# Nanobody mutations at the surface of a cyanobacterial acetyltransferase

The starting design was a nanobody (VHH) that laid its long CDR3 loop across the strands and helices of an acetyltransferase, a ribosomal protein N-acetylase from Cyanobacteriota.

Target sequence: MRESEALRLQLRQFVAREIETPRLQLRQFKPDDAKELHRIYSHPDSLKYMSNEKPLLWEQTRAVIDSFTEHWKNHNFGVWAIVYKNNQTLIGHCGLKFLANTTEIQIGYLLFKSYWSIGLGTEAASAVLKYGFEIAQLEKIVAIAKPENIASRRVMEKIGMKYEKEAHYYDNDVVYYSIGREAYQLESMRLRFATQKANISSSIPLFLCLG

Starting nanobody: QVQLQESGGGLVQPGGSLRLSCAASGFPISRNAMYWVRQAPEKGLEWVSTIGRTDGITYYKDSVKGRFTVSRDNAKNTLYLQMNSLKPEDAAQYYCAKLQVEFGPNIQRFSVKEYRGQGTQVTVSS

In silico complex, binder last:
């Protein structure tokens, strides 16, 4: 029974390309998401965190969803819609895309401001990293931030990424963080080991390395 | 480099017709959603029409439905807008465009980059 449930979860992640976390469902975008996504993109709080200082047109929002869907047709990674489980509301997106015009794979997300500062960005990004290494079999994932954006750098550190260098992307000087598959696997093993020790009084020795 | 160049604008009387062209280079229009926007004096950009990626499904602003037709010739990498039954309110600078979706310079940032040409002027007057 328990092995059947774990297998069903892994098959759902692999086949349906969905991710479930304690508070979030990460799923593929669908055309009907355009209404709620457009509301998010048009909100004054979101405009400050998009490169576009003016609202997108309705058809531009639809084109964004088409872009996410097209990426998934050509790759085994992409951008997920983030649904908040408590109210089943689309609250943003998180995913993996190529960094600028390079072959490097960048992680990024956008959350509606009312969902900030309660760890949801970290929760989504951590789950996407896991998918990228364990399901998509990626070798390296990167993230960038402007040096003064302490909140972004904290999220990058919390999900296990390490500073690598300074760089220049999107007409900005940035700090460049990365994590490789081997480092991810070692960190995953340490976290599982630490969790096992914390549950010592009722422990079942579960020590898995999926790889 | 992505480049877009519009042409075919001009002066017409109300009820007249024009055909706009948009020559694209640096990317295949067959693999991109393409759209037309316009800007009249003292007004913001207004979406006019979209043609979808490979499926070619077309969409129009309500005020131009039945009068305007968007199309493309993938072999010539050129987008078209056939404008019939022109009205004074259609007078504007017309641009063709594509979107590029990217993450921005922070982990919580999102960028939608629009590529547009210089535009072509449509004037409707007696």

Numbering is sequential along each chain, and residues belong to the nanobody unless identified as the target's. In CDR3, F103 lay against target strands, I107 paired its backbone with target Y109 and I144, and F110 sat in a largely aromatic patch. CDR1 and CDR2 faced the helical stretch around target Q60 and E70. All structures and binding effects were computed, and none was tested experimentally. Each design was made from, and compared with, the best so far, called the incumbent.

## Q108->Y and F110->Y

Q108->Y with F110->Y greatly reduced predicted binding. Q108 had contacted target Y109 and W116, while F110 had nestled among target Y41, F68 and H93. Tyrosine may have crowded either site, but the design could not be placed reliably.

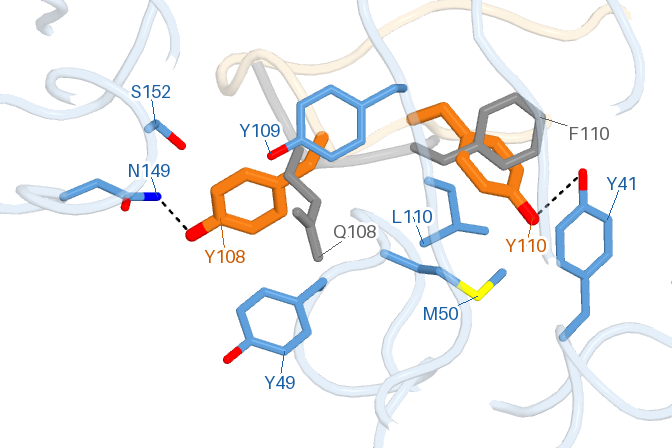
Q108->Y and F110->Y, with old side chains in gray, new ones in orange, and target residues including Y41, Y109 and L110 in blue. The close-ups each come from a single predicted structure, whose polar contacts are dashed; some don't hold up in repeat predictions, and the text doesn't count them.

## E102->I and F103->D

Predicted binding fell sharply with E102->I and F103->D, and no dependable arrangement emerged. E102 had rested on target Y170, and F103 had covered target V79, G95, L96 and G108. Burying a charge in place of that ring was probably costly, although neither mutation was tested alone.

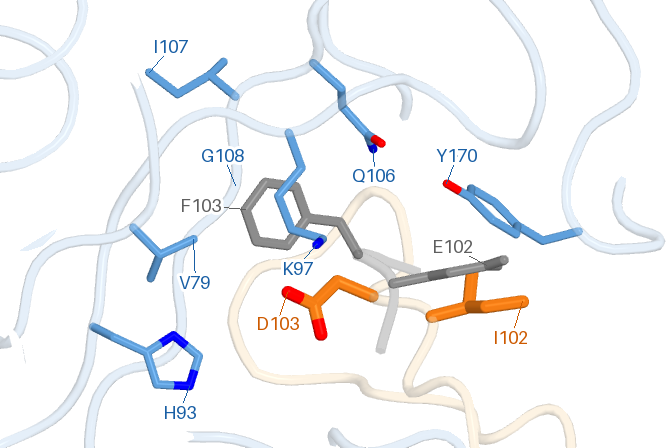
E102->I and F103->D, overlaid on the earlier pose, with target V79, K97 and Y170.

## I107->L

I107->L alone greatly reduced predicted binding. Isoleucine had fitted against target I107, Y109, S152 and M156, whereas leucine left the binding mode uncertain. The two have the same size and similar hydrophobicity, so the position of the branch likely mattered. Isoleucine branches next to the backbone, which favors the extended shape needed for strand pairing.

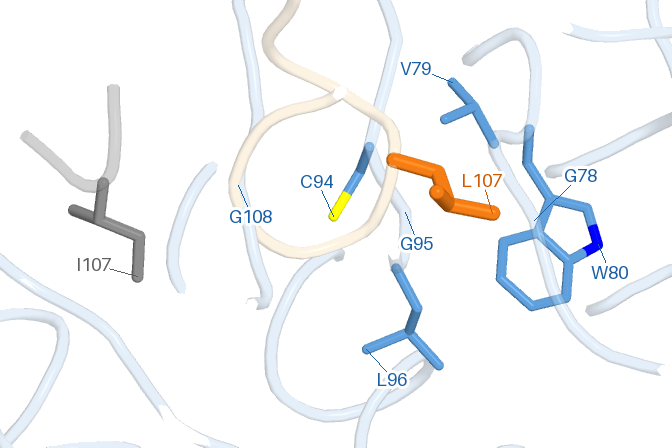
I107->L, overlaid on the earlier pose, with target V79, W80 and L96.

## G104->D

G104->D caused a large drop in predicted binding and left no trustworthy model of the complex. The glycine backbone had hydrogen-bonded to target Q106. The loop may need glycine's flexibility here, or lack room for a side chain.

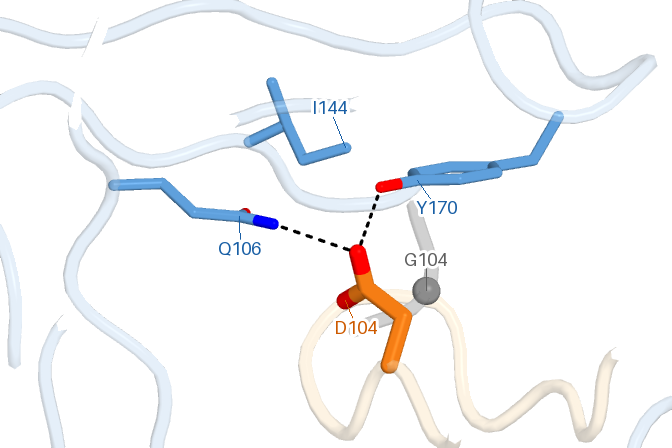
G104->D with target Q106, I144 and Y170.

## R109->S

R109->S improved predicted binding and gave a new incumbent. Serine gave up arginine's packing on target Y49 and its hydrogen bonds to the backbone of target K48, Y49 and M50, but stayed paired with the backbone of target Y109. I107 gained contact with target A143, and V112 with target V64, suggesting that a smaller side chain let the loop settle more closely.

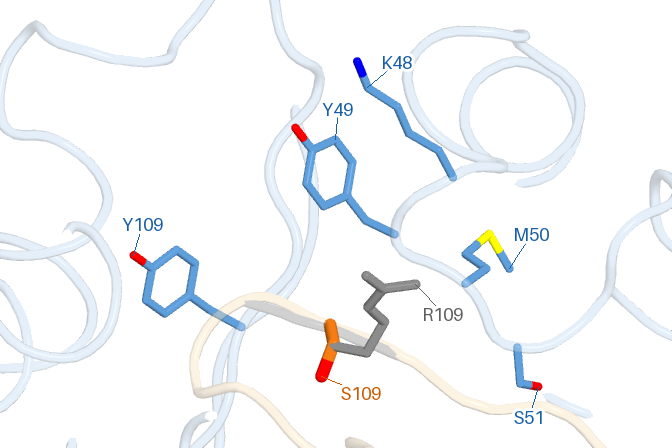
R109->S with target K48, Y49, M50 and Y109.

## P105->M and I107->T

Together, P105->M and I107->T reduced predicted binding. Methionine reached target V174 but lost proline's backbone hydrogen bonds to target A145 and K146. Threonine hydrogen-bonded to target S152, yet lost the pairing with target I144 and the packing against target I107, A143 and V155. The new contacts apparently did not compensate.

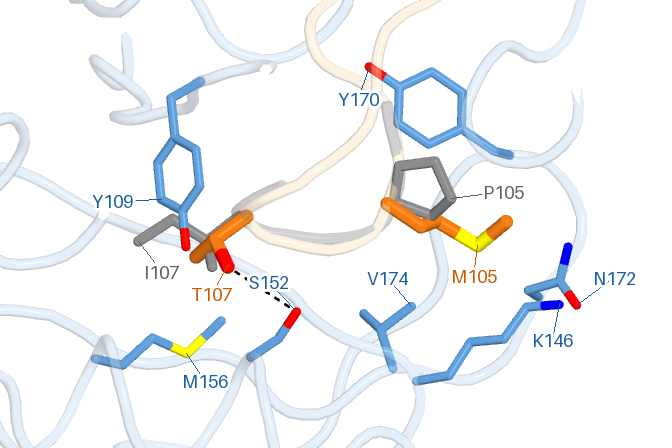
P105->M and I107->T with target Y109, K146, S152 and V174.

## A33->V and R53->G

With A33->V and R53->G, predicted binding improved, and both were carried forward. Valine reached target D66, where alanine had made no lasting contact. Glycine surrendered most of arginine's contact with target E70, but the neighboring T54 backbone gained a hydrogen bond to that glutamate. Better filling, a closer CDR2 approach, or both could account for the gain.

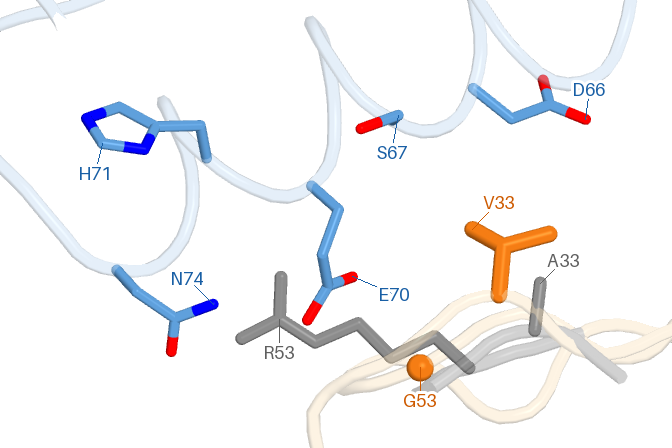
A33->V and R53->G with target D66, S67 and E70.

## G104->Q and I107->Y

Combining G104->Q with I107->Y greatly reduced predicted binding. Glutamine touched target Y170 but lost the backbone bond to target Q106. Tyrosine no longer paired with target Y109 and I144 or reached target V155 and M156. V101 and P105 also lost backbone bonds, as though added bulk had displaced the loop.

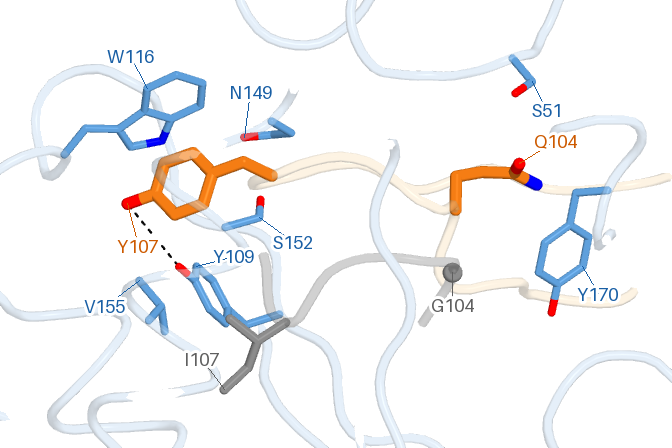
G104->Q and I107->Y, with the old binder overlaid on the new pose, beside target Y109, S152 and Y170.

## G53->K and I107->E

Predicted binding was much reduced by G53->K with I107->E. Lysine restored packing on target E70, but the new glutamate only grazed target S152, losing isoleucine's hydrophobic contacts and backbone pairing. A carboxylate probably suited this nonpolar site poorly, though lysine may have contributed.

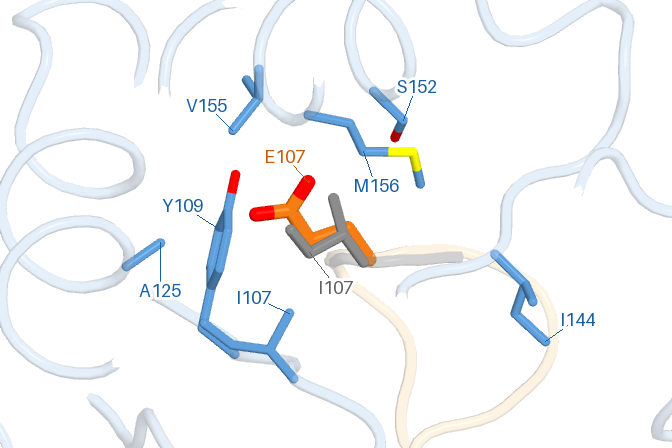
I107->E with target Y109, I144, S152 and M156.

## T54->Y

T54->Y reduced predicted binding. Tyrosine kept the backbone hydrogen bond to target E70 and leaned on target K73, but threonine's side-chain bond to that glutamate disappeared. A hydroxyl held close to the backbone seemed more useful than a ring.

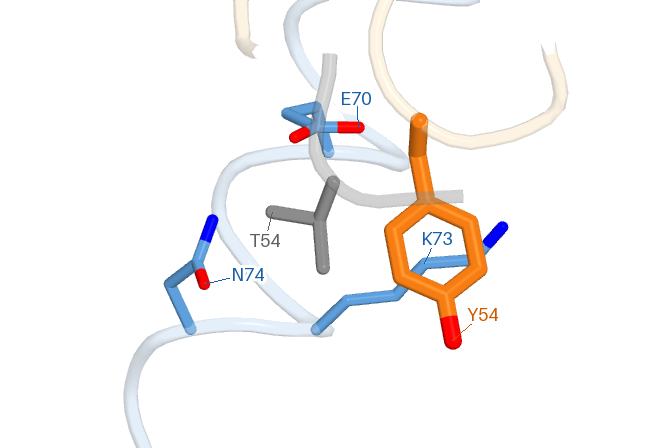
T54->Y with target E70, K73 and N74.

## R31->F and V33->A

The design carrying R31->F and V33->A had reduced predicted binding. Phenylalanine lay against target E70, which arginine had only brushed, while alanine touched target A63 instead of target D66. This was consistent with a benefit from valine but did not isolate one.

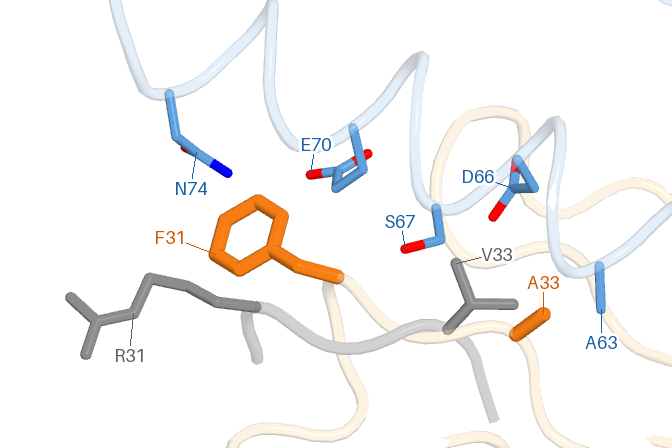
R31->F and V33->A with target A63, D66 and E70.

## Y35->L and F110->W

Pairing Y35->L with F110->W reduced predicted binding. Leucine lost tyrosine's faint contact with target Q60. Tryptophan stayed in the aromatic patch and hydrogen-bonded to target Y41, but no longer met target V64 and L110. Q108 also lost hydrogen bonds, so the larger ring may have shifted the loop.

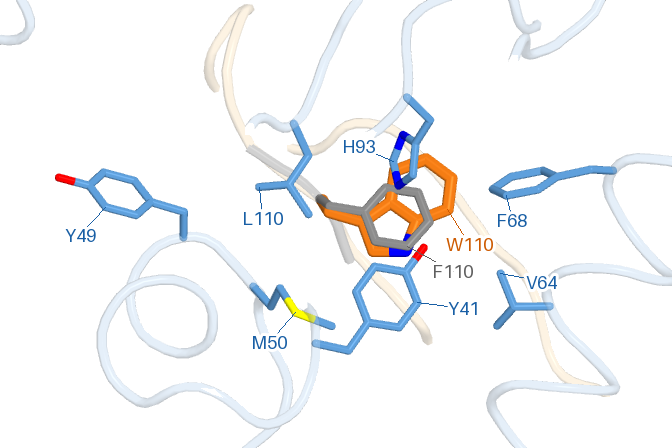
F110->W with target Y41, V64, F68 and L110.

## R31->P and F110->N

R31->P with F110->N brought a steep reduction in predicted binding. Position 31 remained marginal to the interface. Asparagine kept the backbone pairing and hydrogen-bonded to target Y41, but of phenylalanine's packing partners only target H93 remained. An underfilled hydrophobic patch was the likelier cause.

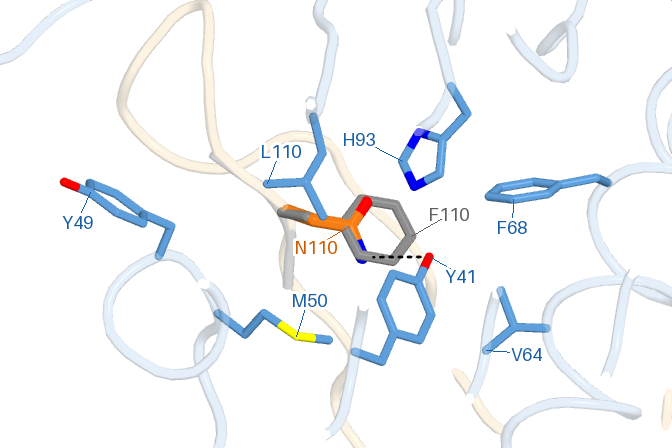
F110->N with target Y41, M50, F68 and H93.

## Q108->L

Q108->L left predicted binding essentially unchanged and was not retained. Leucine still lay against target Y109 and W116 and added target Y49, perhaps offsetting the loss of glutamine's hydrogen bonds to target L111 and W116.

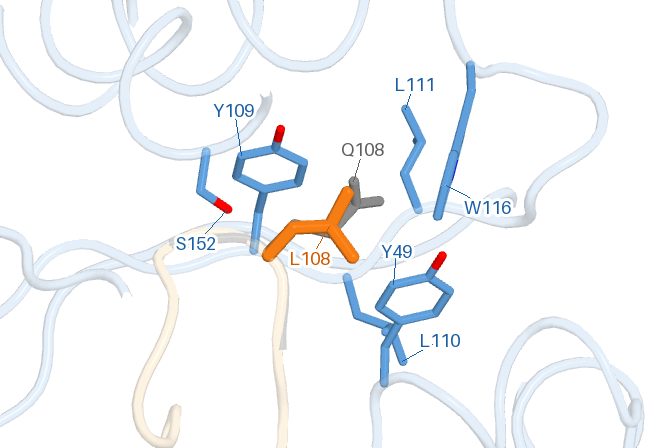
Q108->L with target Y49, Y109, L111 and W116.

## D55->W and F103->S

After D55->W and F103->S, predicted binding was greatly reduced. Tryptophan replaced a salt bridge to target K73 with simple packing. Serine hydrogen-bonded to target K97 but abandoned the broad strand surface that phenylalanine had covered. V101, G104 and P105 lost backbone bonds too, suggesting that the ring had braced this stretch.

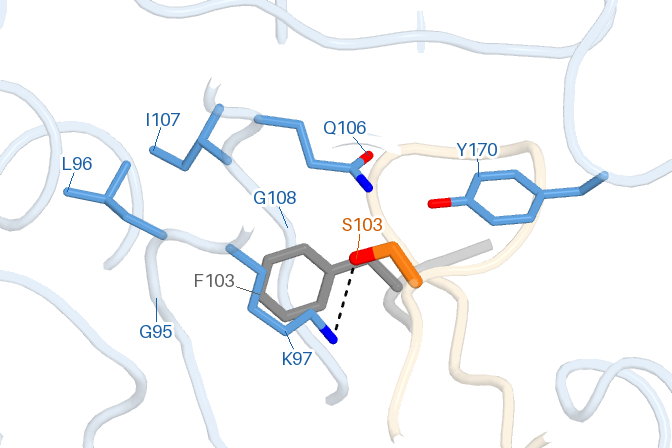
F103->S with target G95, L96, K97 and Q106.

## G52->T and V101->Q

G52->T and V101->Q improved predicted binding, and this design became the incumbent. Threonine met target D66, where glycine had lacked a steady partner. Glutamine preserved valine's packing on target V64 and F68 but lost the backbone bond to target K97. V33 gained contact with target S67, while Q108 and F110 shed hydrogen bonds. Fuller coverage of the helix may have outweighed these losses, though neither mutation could be credited alone.

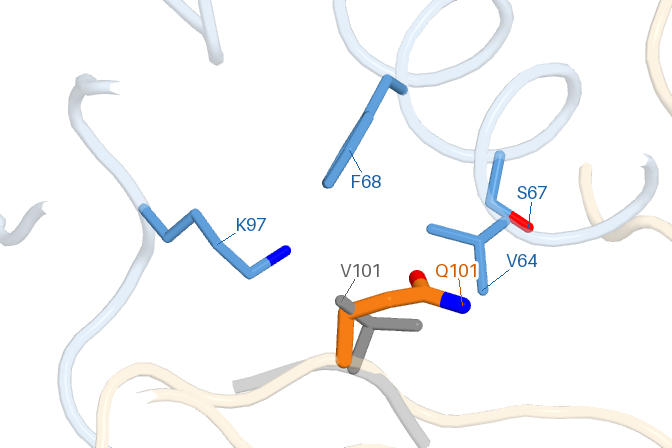
V101->Q with target V64, S67, F68 and K97.

## S111->H

Predicted binding stayed about the same with S111->H, and the incumbent stood. Histidine kept serine's contact with target S51 and added target M50, while F110 regained contacts with target Y49 and V64. The contacts did not explain the lack of a gain.

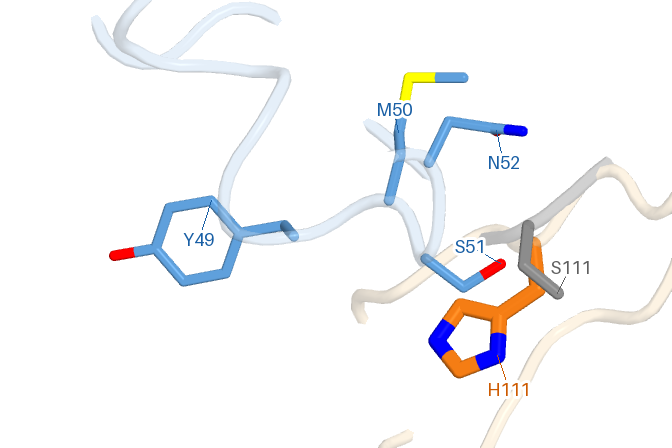
S111->H with target Y49, M50, S51 and N52.

## The best design and what the target favors

The best design carried A33->V, G52->T, R53->G, V101->Q and R109->S. Its interface was modeled with confidence, and its predicted binding was greatly improved over the start.

Final nanobody: QVQLQESGGGLVQPGGSLRLSCAASGFPISRNVMYWVRQAPEKGLEWVSTITGTDGITYYKDSVKGRFTVSRDNAKNTLYLQMNSLKPEDAAQYYCAKLQQEFGPNIQSFSVKEYRGQGTQVTVSS

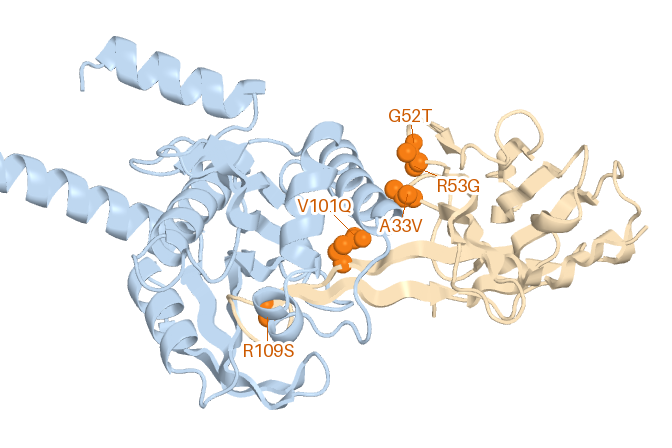
The final complex, with the target in pale blue, the nanobody in pale orange, and side chains that differ from the start as orange spheres.

The predictions favored an interface carried by hydrophobic CDR3 anchors and backbone pairing: phenylalanine at 103 on the target's strands, isoleucine at 107 beside target V155 and M156, and phenylalanine at 110 in the aromatic patch. Between them, they preferred glycine at 104 and a small serine over arginine at 109, while tolerating leucine at 108 and histidine at 111. Along the target helix, they favored compact branched side chains at 33 and 52, together with glycine at 53, glutamine at 101, and threonine at 54 bonding to target E70.

Every design that altered an anchor lost predicted binding, although only I107 was mutated alone. The models therefore argued against charged, small polar or bulkier residues at the anchors, and against trading their close fit for a new hydrogen bond.